Biochemist: The target is a phage protein from Flavobacteriaceae: MNNIKAQKLLNKIQRDLMRNGIITNTLVNDLKELRPLVVEEGQPLLAKVIRLTYEHVEAYDSFNIAIPGDDPVEEGEEAPVQEETTGQESLDYLLSLMADPSNRVNEIELREYVNAFNEYAEEN

The starting binder is a nanobody: QLQLVESGGGLVQAGGSLRLSCTASGSSPPSGWFRQGPGKEREFVAYITNRRDSTYYADSVKGRFTISRDNAKNTLYLQMNSLKSEDTAVYYCAALLPGINRRFVWGKGTRVTVSS

Modelled complex:
């Protein structure tokens, strides 16, 4: 995102997440303020991801979307050697993708988050 | 530790085909192909997601290149058809490490030269 107002708001959201974790009312309100700035920038994918994020946090009082491509250990496999990524860590990653959506890999990851949001809503 | 080994590069005439392979020695499957032409920055070529097998391509290769994966062999493929001289590059395989410190791990690369 290139809008300085949007960049500052995103940075605030990232700092609040790091310091305080997910505080539903604050996070949702800040994301709702961010989305119009992103729409004005002409970034429809990012605007959609922001909306899906605050709708999810508002509905579940948490962020329950795993980082796309981090597959859970399949049943019957040996115990995993890696820690599971928390919702807060997944949200922090998602916010980092929003900062540079022109990067083609970041765009791909944002689209995969859209898929993950939709799958979660279908199963929950 | 994750190691990526590319193979299948070589010299081919324009209009020809090559198939690149990338085998991972770790638990993270490879997921992307990038390339670096002479005097150019490394650029995106193709990507396949781990969970949904969604595929993405650079516009310059769409319709000519096909990315695929064999999870049983922990191997990523790039089928390159209708090769052009501008496809001449070192092709790099990439895996995106899972977790909070997501970053690409790169292979050593395999050279593709497309002659007229």

Where do they meet?

Structural biologist: On a helical face of the target that includes hydrophobic Val105 and Ile108 and acidic Glu109, Glu112 and Glu119, beside a loop around Asp70. All structures and outcomes here are computed predictions, with nothing measured experimentally. Residues are numbered sequentially along each chain, without an antibody scheme. Each step is compared with the parent, the best design so far.

Biochemist: What does aspartate in place of Tyr56 do?

Structural biologist: It makes a far poorer predicted binder. Just past CDR2, the tyrosine rests against target Ile108 and hydrogen-bonds to Glu112. With aspartate, the nanobody cannot be placed reliably. Losing the ring and putting an acid near a glutamate probably both hurt.

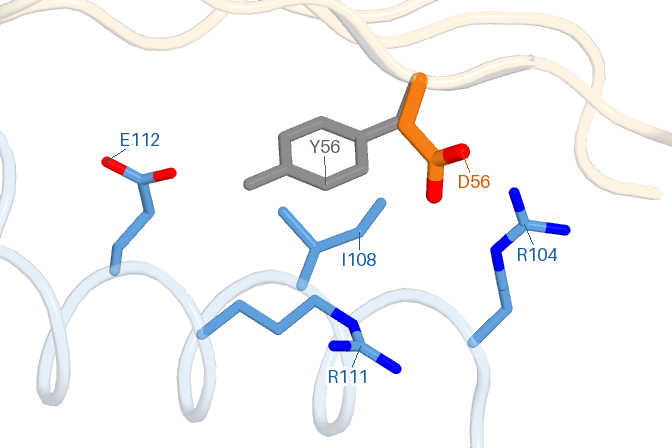
Aspartate (new, orange) in place of Tyr56 (old, gray), overlaid on the parent's pose near target Ile108 and Glu112 (blue). These views use one predicted model apiece and draw its polar contacts as dashes; the description keeps to bonds found in a majority of the models.

Biochemist: And asparagine in place of Gly99, with valine in place of Arg102?

Structural biologist: A far poorer predicted binder again, with no dependable pose. In the parent's CDR3, the Gly99 backbone hydrogen-bonds to target Asp70, while Arg102 touches target Ile67 and Tyr93 and forms salt bridges with Asp70 and Glu109. Valine cannot pair with acids, but either change could be responsible.

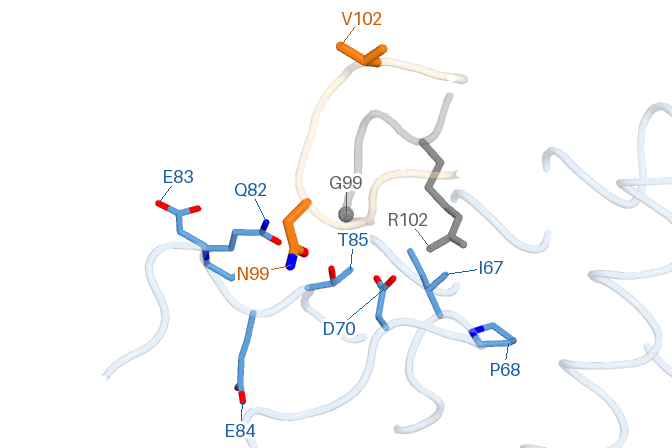
Asparagine in place of Gly99 and valine in place of Arg102, on the parent's pose near target Ile67 and Asp70.

Biochemist: What about tyrosine in place of Phe104?

Structural biologist: That variant is a much poorer predicted binder, and its placement is uncertain. The phenylalanine, late in CDR3, lies against target Val105. An added hydroxyl may lack room or a polar partner there.

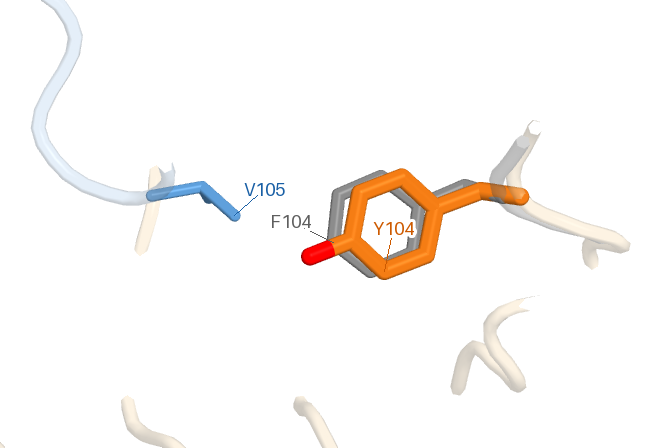
Tyrosine in place of Phe104, beside target Val105.

Biochemist: Arginine in place of Pro98?

Structural biologist: This is a better predicted binder and becomes the parent. The CDR3 proline only grazes target Asp70 and Gln82. Arginine hydrogen-bonds to the target backbone at Pro68 and Gly69, lies against Gly69 and Tyr93, and forms a salt bridge with Glu109. Its long, charged side chain seems suited to spanning loop and helix.

The nanobody also shifts. Its Tyr47 takes over from Phe34 against target Val105, and its Arg102 gains a hydrogen bond to target Asn106, while its Gly99 and Ile100 release target Asp70 and Glu89.

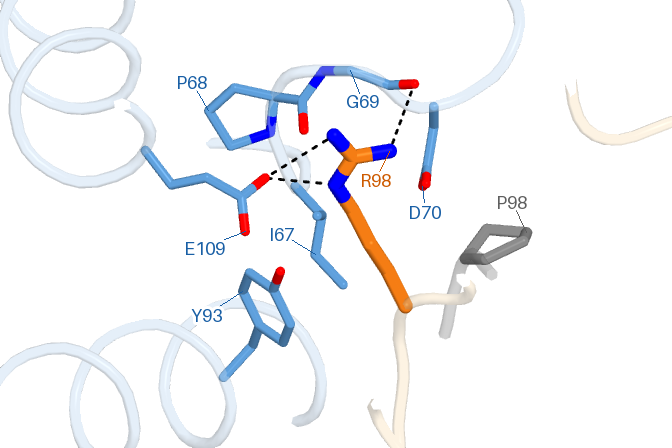
Arginine in place of Pro98, with the earlier binder overlaid on the new pose, near target Pro68, Gly69, Tyr93 and Glu109.

Biochemist: How does isoleucine in place of Asn50 fare?

Structural biologist: Predicted binding is about level, so the parent stays. This CDR2 asparagine touches target Gly69 and hydrogen-bonds to its backbone. Isoleucine keeps only the packing, which suggests the bond is dispensable.

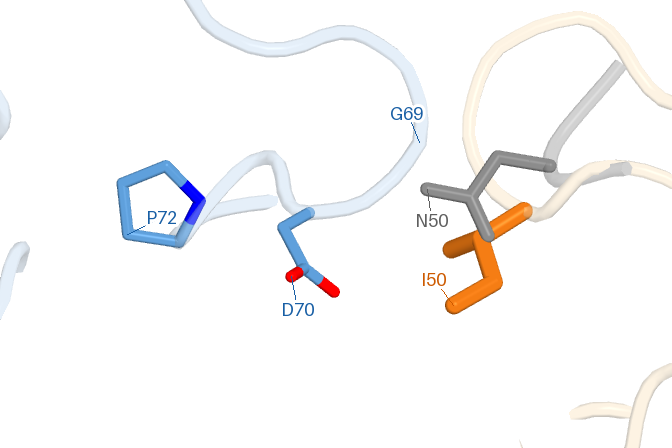
Isoleucine in place of Asn50, near target Gly69, Asp70 and Pro72.

Biochemist: Alanine in place of Gly99?

Structural biologist: The result is a poorer predicted binder. Glycine now just brushes target Tyr93, and alanine finds no lasting contact. Binder Arg102 gains contact with target Leu97, but binder Arg98 stops packing against target Gly69. Glycine's flexibility may help seat its neighbor.

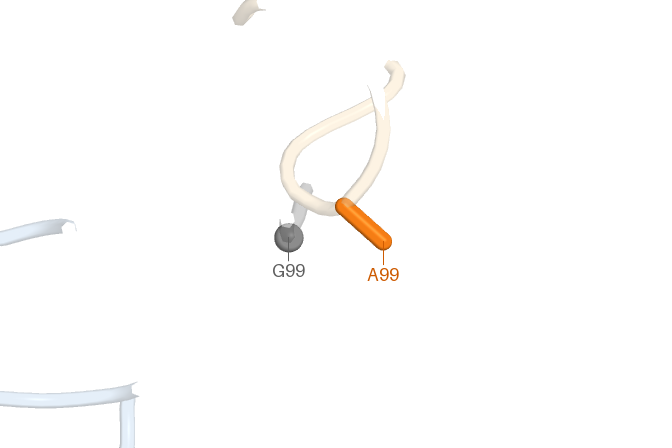
Alanine in place of Gly99, with no target residue near enough to draw.

Biochemist: Suppose that alanine comes with lysine in place of Tyr47?

Structural biologist: Then it is a far poorer predicted binder. The tyrosine, just before CDR2, covers target Val105 and Ile108. Lysine keeps Ile108 and pairs with Asp70, while the alanine still holds nothing. The pose moves, bringing binder Phe34 and Ala95 against target Val105 and Pro72 and pulling binder Asn50 off target Gly69. Since alanine alone costs less, the salt bridge appears a poor exchange for the ring.

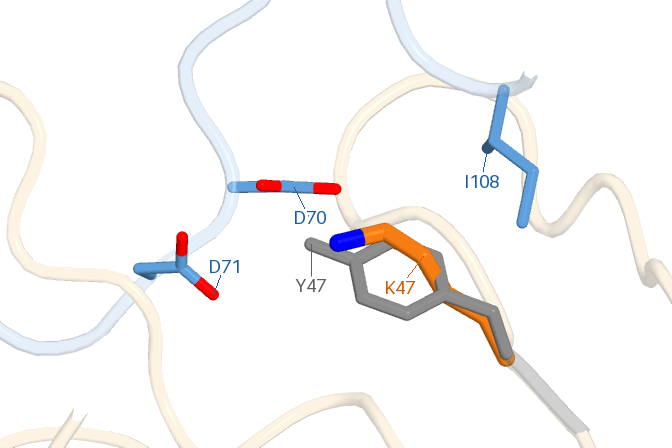
Lysine in place of Tyr47, with the parent overlaid on the new pose, near target Asp70 and Ile108.

Biochemist: Tyrosine in place of Pro29, together with lysine in place of Arg51?

Structural biologist: The pair gives a better predicted binder, and both are carried forward. Position 29, in CDR1, has no persistent target contact either way, and lysine keeps arginine's salt bridge to target Glu119. The contacts don't explain the gain, and neither change can be credited alone.

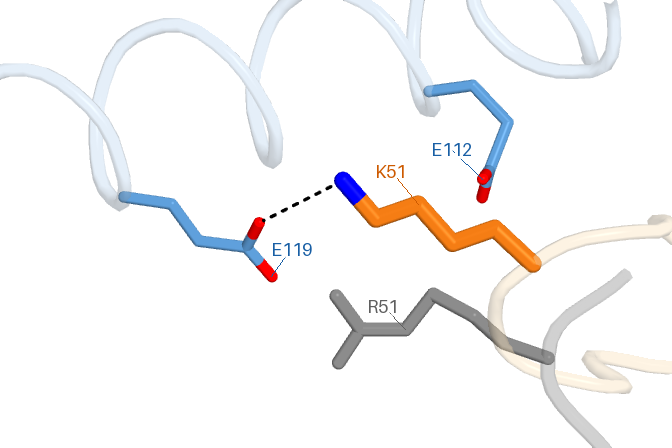
Lysine in place of Arg51, with the earlier binder overlaid on the new pose, near target Glu112 and Glu119.

Biochemist: What follows from glycine in place of Leu96 and lysine in place of Arg98?

Structural biologist: A far poorer predicted binder. Leucine lightly touches target Tyr93, Val105 and Glu109, whereas glycine only skims Asp70. Lysine keeps arginine's contacts with target Ile67, Pro68 and Tyr93 and adds Asp70, but loses Glu109. Binder Phe34 regains target Val105. Charge alone may not suffice at 98, though the missing leucine could matter too.

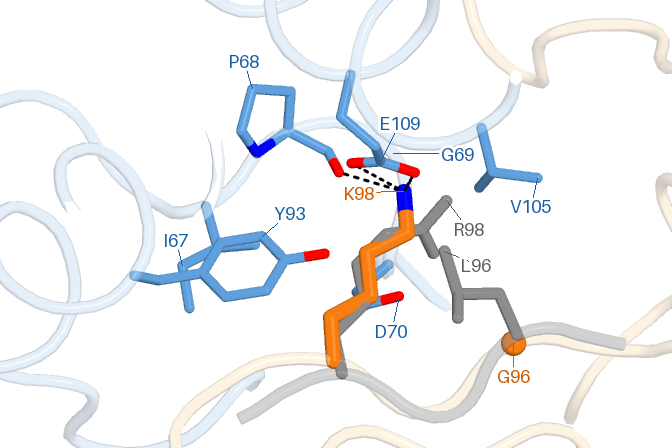
Glycine in place of Leu96 and lysine in place of Arg98, near target Asp70, Tyr93 and Glu109.

Biochemist: Isoleucine in place of Arg102?

Structural biologist: This too is a far poorer predicted binder. Arginine hydrogen-bonds to target Tyr93 and Asn106 and pairs with Glu109. Isoleucine retains only the packing against Tyr93, so the position seems to need a polar tip.

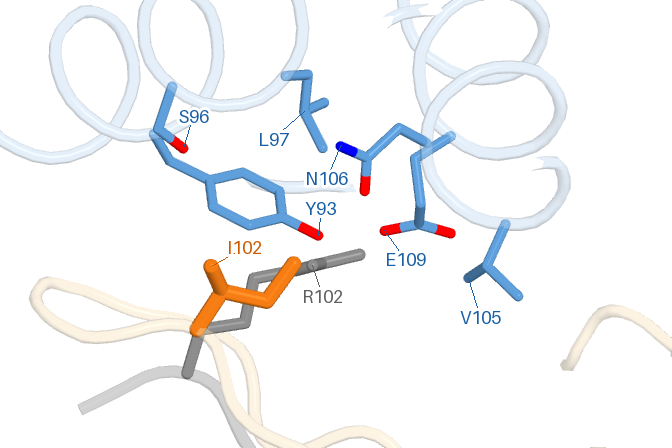
Isoleucine in place of Arg102, near target Tyr93, Asn106 and Glu109.

Biochemist: And proline back in place of Arg98?

Structural biologist: The reversal yields a poorer predicted binder. Arginine's hold on target Ile67, Pro68, Tyr93 and Glu109 gives way to glancing contact with Asp70 and Gln82. In the altered pose, binder Lys51, Tyr56 and Gly99 find acidic partners, but binder Tyr47 and Arg102 lose target Val105 and Asn106. The gains apparently don't compensate.

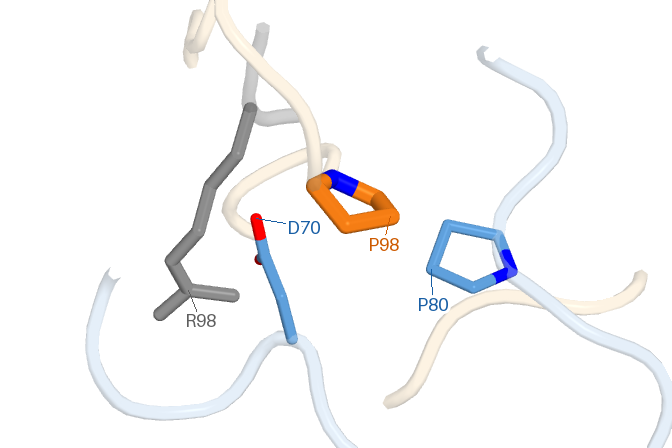
Proline in place of Arg98, with the parent overlaid on the new pose, near target Asp70 and Pro80.

Biochemist: Methionine in place of Leu96?

Structural biologist: It is a poorer predicted binder. Methionine presses on target Val105, which leucine only brushes, but binder Tyr56 and Arg98 lose their packing against target Arg111 and Glu109, respectively. The longer side chain may unsettle the surrounding fit.

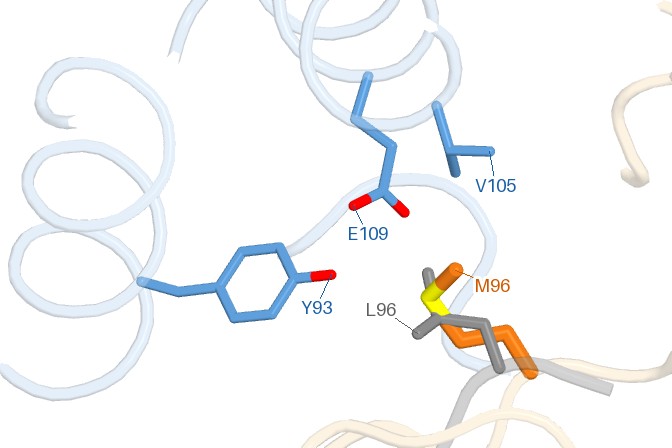
Methionine in place of Leu96, near target Tyr93, Val105 and Glu109.

Biochemist: How about asparagine in place of Thr49, plus tryptophan in place of Arg98?

Structural biologist: Together they make a far poorer predicted binder. Asparagine keeps threonine's contact with target Glu112 and gains a hydrogen bond to it, as does binder Tyr56. Tryptophan lies against target Gly69, Val105 and Glu109 without arginine's salt bridge or backbone bond, and binder Arg102 loses its bond to target Tyr93. I suspect those polar losses, but this step doesn't separate the changes.

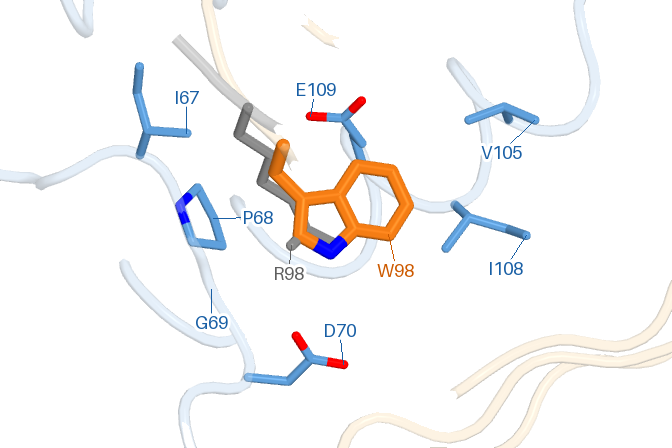
Tryptophan in place of Arg98, near target Gly69, Val105 and Glu109.

Biochemist: Leucine in place of Arg98, by itself?

Structural biologist: Also a far poorer predicted binder. Leucine merely touches target Glu109, offering its charge no partner. The nanobody shifts, its Tyr47 leaves target Val105, and its Arg102 stops hydrogen-bonding to target Tyr93. Hydrophobic bulk seems no substitute for arginine's polar reach.

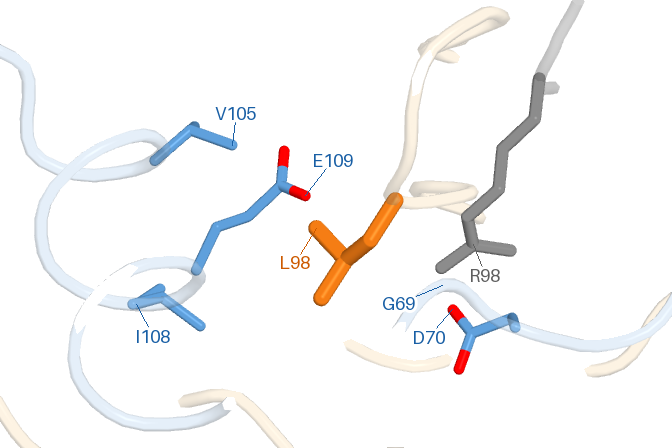
Leucine in place of Arg98, with the parent overlaid on the new pose, near target Gly69 and Glu109.

Biochemist: Tryptophan in place of Arg52?

Structural biologist: That produces a far better predicted binder, which becomes the parent. The CDR2 arginine forms salt bridges with target Glu112 and Glu119 and touches Asn115. Tryptophan spreads across Glu112, Asn115 and Ala116, and binder Thr49 gains a hydrogen bond to target Glu112. Alanine's small side chain plausibly leaves room for a broad ring on the helix, which may be worth more than salt bridges competing with water.

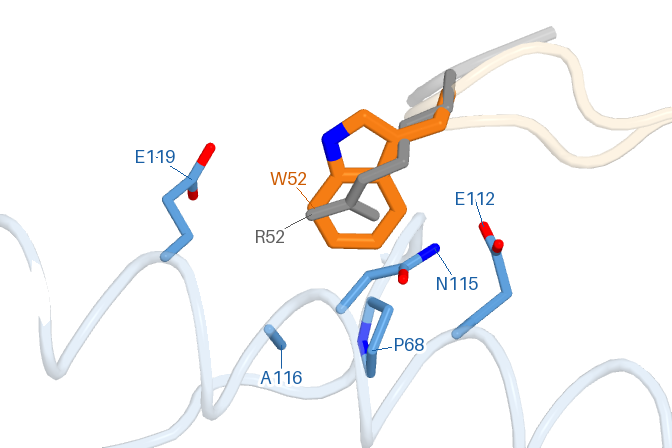
Tryptophan in place of Arg52, near target Glu112, Asn115, Ala116 and Glu119.

Biochemist: Aspartate in place of Tyr47, with phenylalanine in place of Tyr56?

Structural biologist: The variant is a much poorer predicted binder, with no trustworthy placement. In the parent, both tyrosines touch target Ile108, the first also reaching Val105 and the second Arg111. Phenylalanine preserves a ring, so an acid facing the hydrophobic patch is the likelier cause, though neither change is isolated.

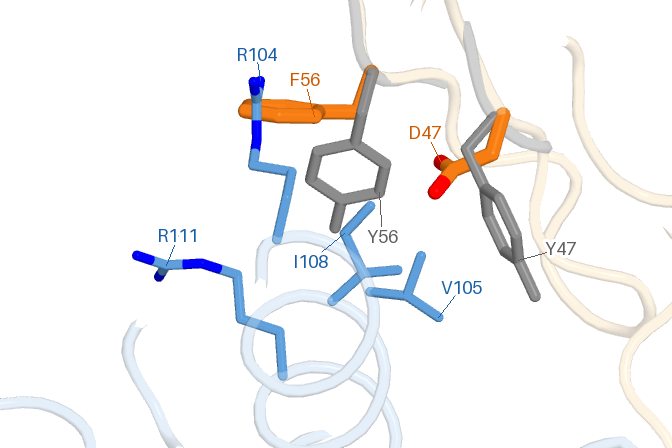
Aspartate in place of Tyr47 and phenylalanine in place of Tyr56, on the parent's pose near target Val105, Ile108 and Arg111.

Biochemist: Arginine in place of Lys51, and proline in place of Arg98?

Structural biologist: Restoring both leaves a far poorer predicted binder. Position 51 still pairs with target Glu119, but proline scarcely reaches Asp70 and gives up Ile67, Gly69, Tyr93 and Glu109. Binder Gly99, Ile100 and Arg102 recover some starting contacts, while binder Leu96 and Arg102 lose target Glu109 and Asn106. Proline's earlier cost on its own suggests it contributes here.

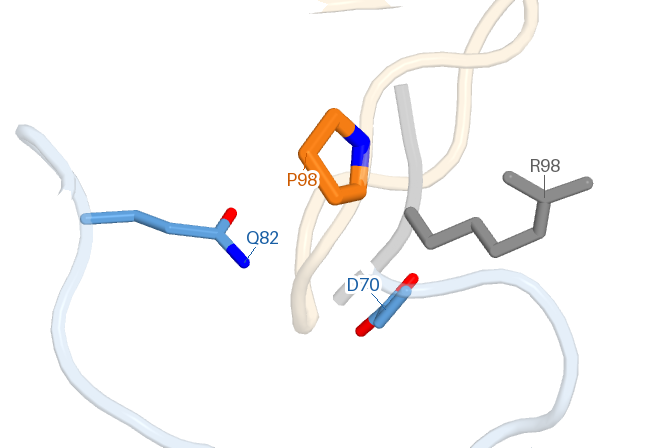
Proline in place of Arg98, with the parent overlaid on the new pose, near target Asp70 and Gln82.

Biochemist: Isoleucine in place of Trp52?

Structural biologist: This one is a poorer predicted binder. Tryptophan's contacts with target Glu112, Asn115 and Ala116 vanish, and isoleucine makes no stable ones. Binder Lys51 loses target Glu119, binder Asn50 moves from target Gly69 to Asp70, and binder Arg69 pairs with that same aspartate. The ring's breadth probably matters beyond its hydrophobicity.

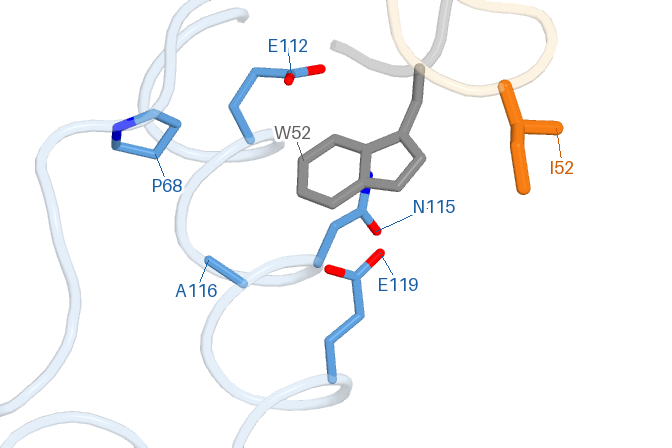
Isoleucine in place of Trp52, near target Glu112, Asn115 and Ala116.

Biochemist: Tyrosine in place of Arg102?

Structural biologist: It is a comparable predicted binder, so arginine stays. Tyrosine keeps the packing against target Tyr93 and the hydrogen bond to Asn106, though not the bond to Tyr93, and binder Arg98 adds packing against target Gly69. Given the isoleucine result, reaching target Asn106 may matter more than charge, at least in this parent.

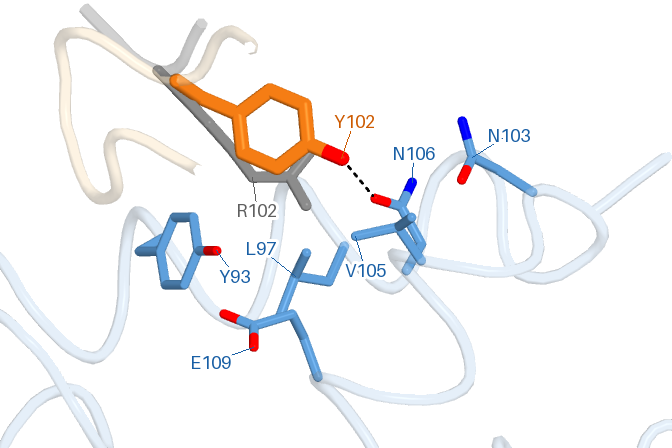
Tyrosine in place of Arg102, near target Tyr93 and Asn106.

Biochemist: Which design comes out best overall?

Structural biologist: The one carrying Tyr29, Lys51, Trp52 and Arg98. It is a far better predicted binder than the start, with a confidently modelled interface: QLQLVESGGGLVQAGGSLRLSCTASGSSYPSGWFRQGPGKEREFVAYITNKWDSTYYADSVKGRFTISRDNAKNTLYLQMNSLKSEDTAVYYCAALLRGINRRFVWGKGTRVTVSS

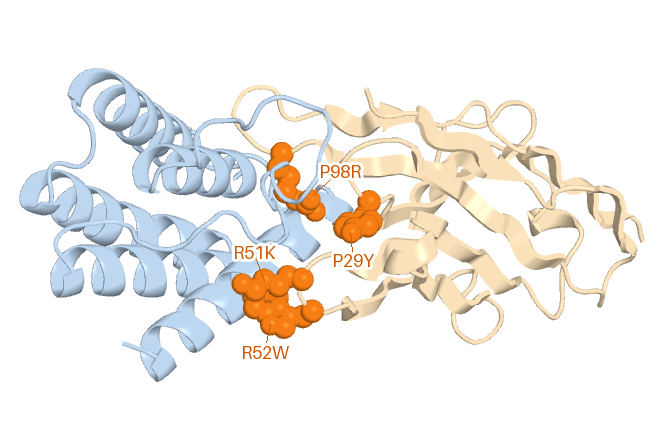
The whole final complex, with the target pale blue, the binder pale orange and side chains that differ from the start as orange spheres.

Biochemist: So what does this target want from a binder?

Structural biologist: The predictions favor arginine at binder position 98, linking the target's loop to Tyr93 and Glu109, and tryptophan at 52, covering the target helix around Ala116. At 102 they favor a long hydrogen-bonding side chain, arginine or tyrosine, that reaches target Asn106.

They also favor aromatic cover over target Val105 and Ile108, supplied by binder Phe44, Tyr47, Tyr56 and Phe104. Around it, binder Thr49, Lys51 and the Tyr57 backbone make polar contacts with target Glu112, Glu119 and Arg104, respectively. Leucine is preferred at binder position 96 and glycine at 99, while 50 tolerates isoleucine.

They argue against charged replacements for the binder's Tyr47 and Tyr56, a hydroxyl on its Phe104, and aliphatic side chains at 52, 98 or 102. Even on this acidic surface, a salt bridge is not always predicted to beat a well-placed ring.